The target was a bacterial HNH endonuclease, possibly a single domain of it.

Target sequence: MAKFRPSAELRRALSEQANGRCEYCQCPEAFSPQIFSVEHVIPQSRGGSDDTQNLAFSCQGCNGFKSIRVDALDPATGKRTTLFHPRLHVWAEHFDWDENGQYIIGLTPIGRVTVALLRLNRDYVVNLRKLLVLAGEHPPT

Starting nanobody, numbered sequentially along the chain: QVQLQESGGGLVQAGGSLRLSCAVSGIIFALYRMYWYRQAPGKQRELVAIITPGGDTTYADSAKGRFTISRDNTKNTVYLQMDNLKPEDTAVYYCNAKRGNTQYWGQGTQVTVSS

All structures and binding outcomes described here were predicted from computed models of the interface, and none was measured.

## Trial 1: T52A

Incorporating T52A into the nanobody's CDR2 was predicted to reduce affinity sharply. T52 had only grazed target L107, yet with alanine the complex could not be modelled reliably. So light a contact hardly explained the loss, although threonine's branched, hydroxyl-bearing side chain may have helped to shape the loop. The starting design was retained.

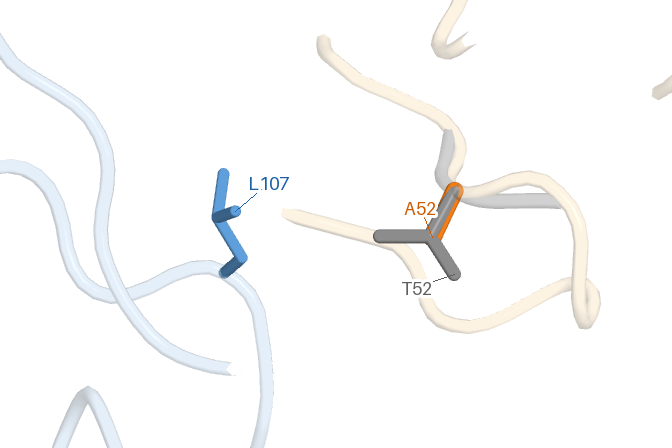
T52A near target L107, with the variant laid onto the earlier design's pose, the old side chain in gray, the new one in orange and the target's residues in blue. These views use one predicted model apiece and draw its polar contacts as dashes; the description keeps to bonds found in a majority of the models.

## Trial 2: Y35T

Introducing Y35T in CDR1 produced a large decline in predicted binding. The binder's Y35 had formed a hydrogen bond with D96, on a strand of the target, whereas the threonine variant found no dependable binding position. Threonine is much smaller than tyrosine and may have left empty the space that the ring had filled. The replacement was discarded.

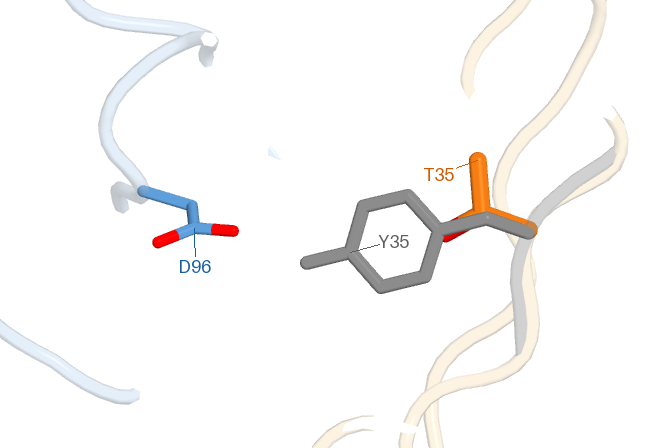
Y35T beside target D96, with the variant superimposed on the earlier design's pose.

## Trial 3: D56R

The effect of D56R was to lower modelled affinity greatly. In CDR2, D56 had rested against T108 in a target loop, but with arginine the placement of the binder became uncertain. A long, positive side chain may have been a poor fit where a short, acidic one had sat, particularly with the target's R112 in the same region. D56 was kept.

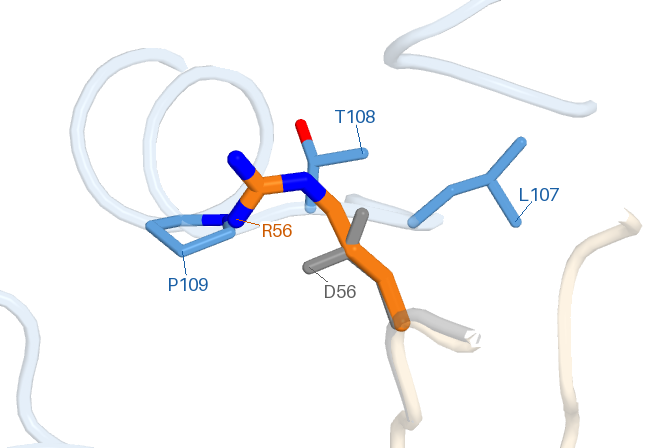
D56R and target L107, T108 and P109, with the variant laid onto the earlier design's pose.

## Trial 4: R33I and T58S

Incorporating R33I and T58S together was predicted to weaken binding severely. R33, in CDR1, had formed a salt bridge with target D96, lain against D96 and L107, and hydrogen bonded to the backbone of A92. T58, in CDR2, had hydrogen bonded to target R112 and the backbone of G106 and L107.

No trustworthy complex emerged for the variant. Isoleucine cannot supply arginine's charge or hydrogen bonds, while serine keeps threonine's hydroxyl but lacks the methyl group that helps orient it. Either could have contributed, and neither was carried forward.

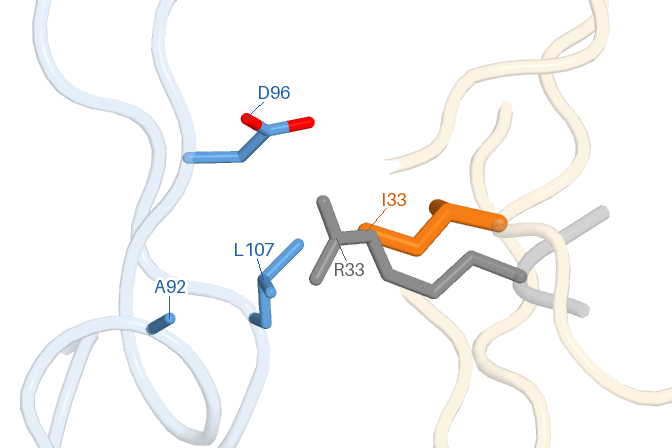
R33I with target A92, D96 and L107.

## Trial 5: T52L

Introducing T52L led to a decline in predicted binding, though a smaller one than with alanine. The glancing contact between T52 and target L107 again gave way to an unreliable model. Since both a smaller and a larger nonpolar residue fared poorly, the position seemed to depend on threonine's shape or hydroxyl group. The starting design remained the best design so far.

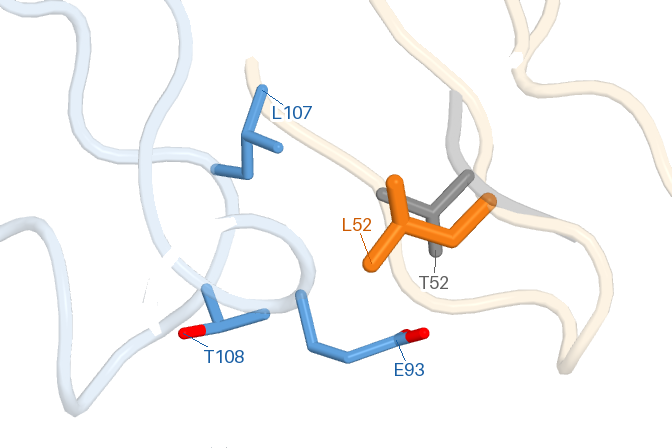
T52L with target E93, L107 and T108.

## Trial 6: Y35R

For this binder, Y35R meant lower computed affinity. Arginine could in principle have paired with target D96, the hydrogen-bond partner of Y35, but the variant could not be placed with confidence. Together with Y35T, this suggested that a polar group was no substitute for a flat, rigid ring. The replacement was set aside.

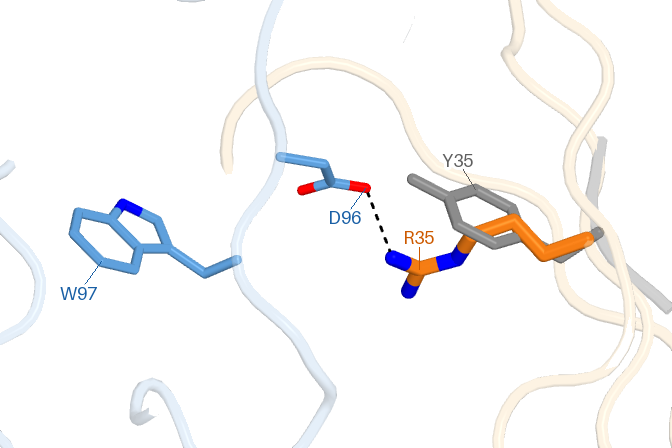
Y35R with target D96 and W97.

## Trial 7: I50V and P53K

Incorporating I50V and P53K, both in CDR2, was predicted to boost affinity. I50 had packed against target I105 and L107, while the shorter valine retained only L107. Position 53 made no lasting contact as either proline or lysine. Elsewhere, the binder's framework engaged more closely, with L47 settling against target I105, and Y37 and W105 against target E99.

A smaller residue at 50 or a more flexible backbone at 53 may have allowed this adjustment, but the trial could not separate them. Both replacements entered the best design so far.

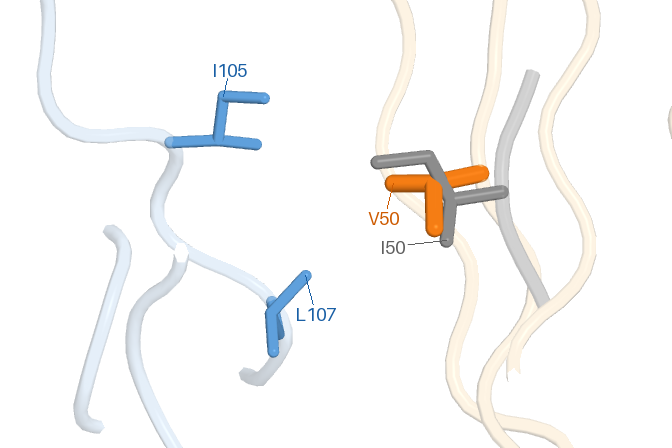
I50V with target I105 and L107.

## Trial 8: L31D

Introducing L31D in CDR1 brought an improvement in predicted binding. Neither leucine nor aspartate touched the target consistently, so the contacts did not account for the gain. An indirect effect on the loop or on the binder's overall charge was possible. D31 was carried forward.

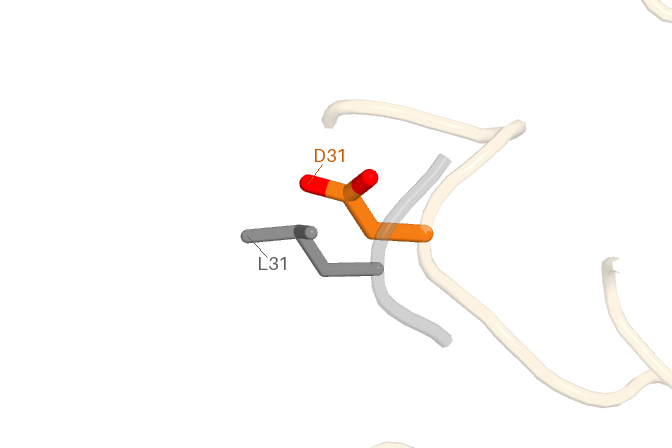
L31D, with no target residue close enough to be drawn.

## Trial 9: V50I

The replacement V50I, which restored the original residue, left modelled affinity about the same. Isoleucine packed against target L107 as valine had. The binder's T58 gained a hydrogen bond to the L107 backbone but lost its packing against target R112, and binder R45 and W105 no longer packed against target E99.

These shifts may have balanced out. Either branched residue evidently suited the site, which cast doubt on valine alone as the source of the gain in trial 7. V50 stayed.

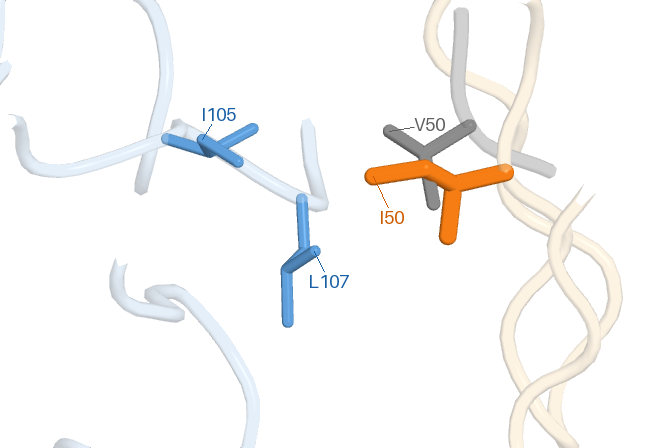
V50I with target I105 and L107.

## Trial 10: R33G and D56Q

Incorporating R33G and D56Q was predicted to reduce affinity drastically. R33 had provided a salt bridge to target D96 and packed against L107, and D56 had lain against target T108. The variant yielded no credible binding arrangement.

Glycine removed the arginine side chain entirely, while glutamine lengthened and neutralized position 56. The result agreed with the earlier losses involving these positions, but could not be assigned to either replacement. Both were dropped.

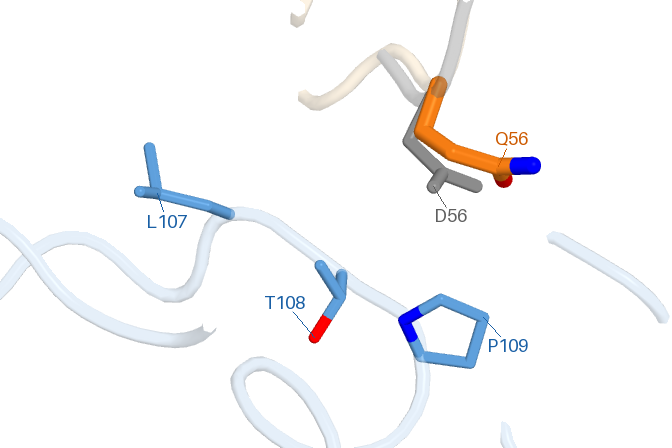
D56Q and target L107, T108 and P109, with the variant superimposed on the earlier design's pose.

## Trial 11: V50Y

Introducing V50Y caused a steep decline in predicted binding. V50 had fitted against target L107, but with tyrosine the complex was no longer well defined. A space that accepted valine and isoleucine was probably too tight for an aromatic ring. The best design so far kept V50.

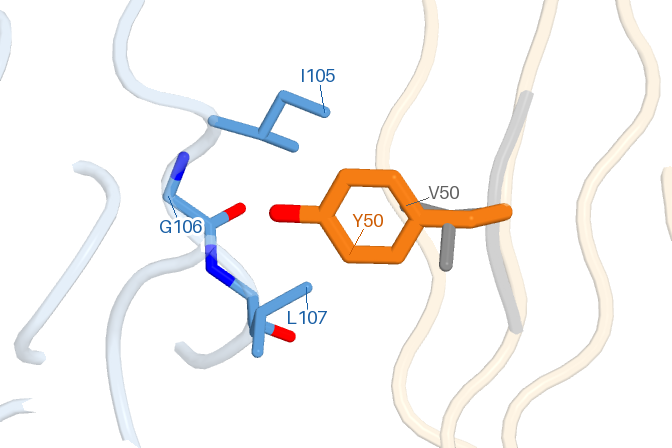
V50Y and target I105, G106 and L107, with the variant laid onto the earlier design's pose.

## Trial 12: T102V

The CDR3 replacement T102V kept computed affinity essentially unchanged. Neither residue made sustained contact with the target. Valine resembles threonine in shape, and the lost hydroxyl apparently contributed little at this position. The replacement was not adopted.

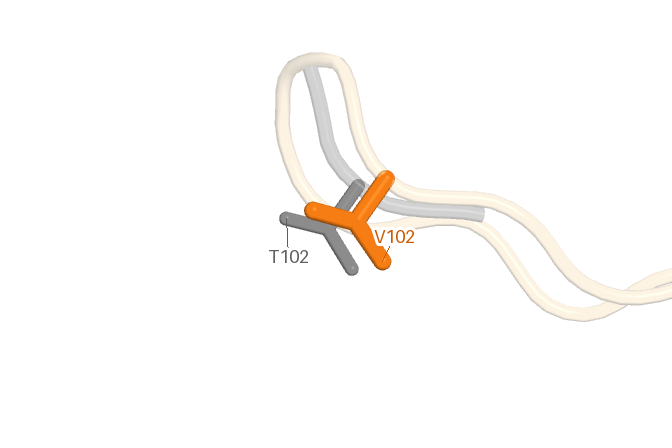
T102V, with no target residue near enough to be shown.

## Trial 13: T57G

Incorporating T57G in CDR2 was predicted to reduce affinity. The hydrogen bond from this position to target R112 used the binder's backbone and survived the replacement. Binder R45 lost its packing against target E99, but that had also happened in trial 9 without a net cost. Glycine may instead have made this stretch of CDR2 too flexible. T57 was retained.

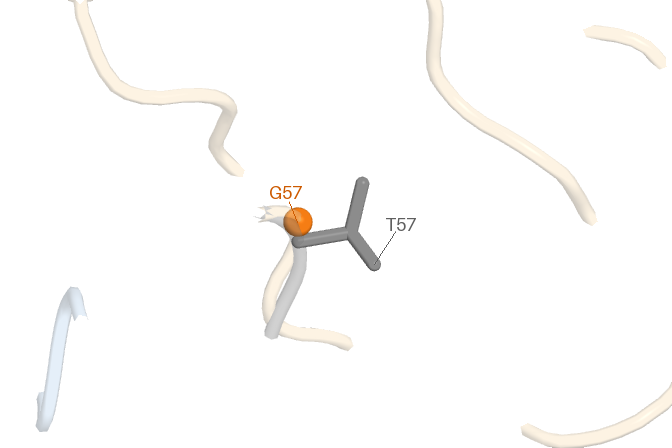
T57G, with no target residue within drawing range.

## Trial 14: Y35F

Introducing Y35F gave an improvement in predicted binding. Phenylalanine gave up the hydrogen bond to target D96 and only brushed D96 and I105. Meanwhile, K98 in the binder's CDR3 gained a hydrogen bond to the backbone of target W97, and binder R45 lost its packing against E99.

Set beside the threonine and arginine variants, this suggested that the aromatic ring mattered and the hydroxyl was dispensable. Removing the hydroxyl may have let K98 settle closer to the target strand. F35 joined the best design so far.

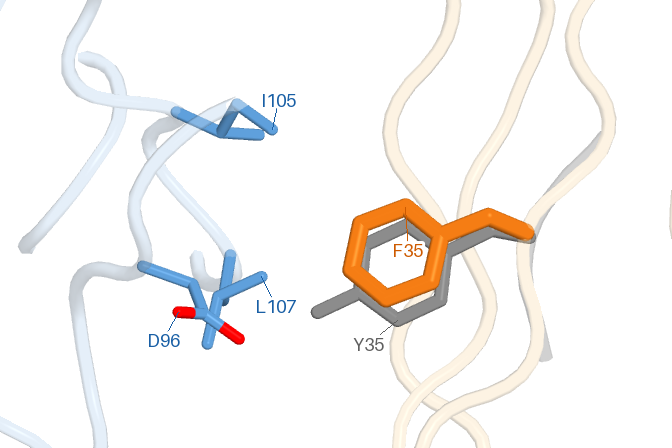
Y35F with target D96, I105 and L107.

## Trial 15: T102V

Applied to the design containing F35, T102V left predicted affinity about where it was. Position 102 again had no persistent target contact with either side chain, consistent with its lying outside the interface. T102 was kept.

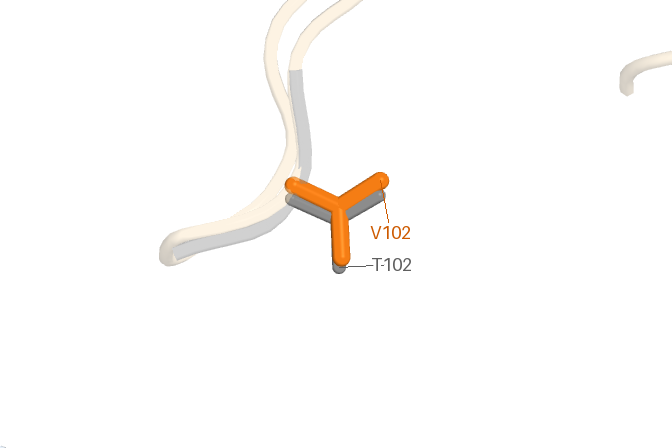
T102V in the later design, with no target residue close enough to be drawn.

## The final design and the target's preferences

The best design overall came from trial 14 and carried L31D, Y35F, I50V and P53K. It was predicted to bind far better than the starting nanobody, with moderate confidence in the modelled interface.

Final sequence: QVQLQESGGGLVQAGGSLRLSCAVSGIIFADYRMFWYRQAPGKQRELVAVITKGGDTTYADSAKGRFTISRDNTKNTVYLQMDNLKPEDTAVYYCNAKRGNTQYWGQGTQVTVSS

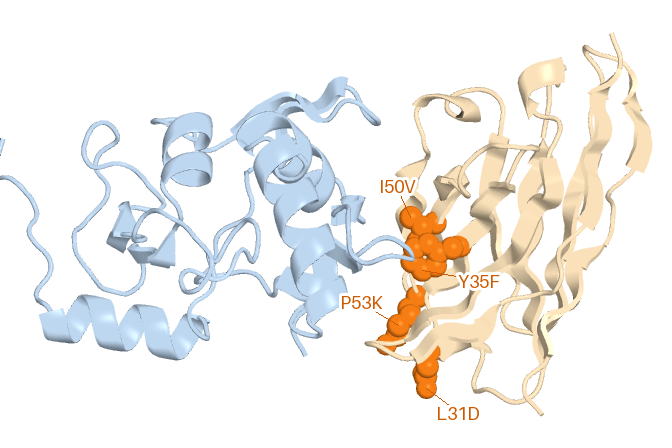
The whole final complex, with the target in pale blue, the binder in pale orange and the side chains that differ from the start as orange spheres.

The predictions favored long, positive side chains facing the target's acidic residues. Binder R33 and K98 paired with D96 and also reached the backbone of A92 and W97, respectively. Binder R45 paired with E99, against which framework Y37 and W105 packed. At position 35, near D96, an aromatic ring was preferred, with phenylalanine ahead of tyrosine.

Against the target's hydrophobic I105 and L107, the models favored modestly sized side chains: binder L47, valine or isoleucine at 50, and threonine at 52. Along the adjoining stretch, binder D56 lay against T108, the T57 backbone bonded to R112, and T58 bonded to R112 and the backbone of G106 and L107. Away from the contacts, D31 was favored for unclear reasons, K53 was supported only alongside V50, and position 102 accepted threonine or valine.

The predictions argued against threonine or arginine at 35, tyrosine at 50, alanine or leucine at 52, arginine at 56 and glycine at 57. They also favored leaving R33 and T58 intact, although those residues were only ever replaced as part of a pair.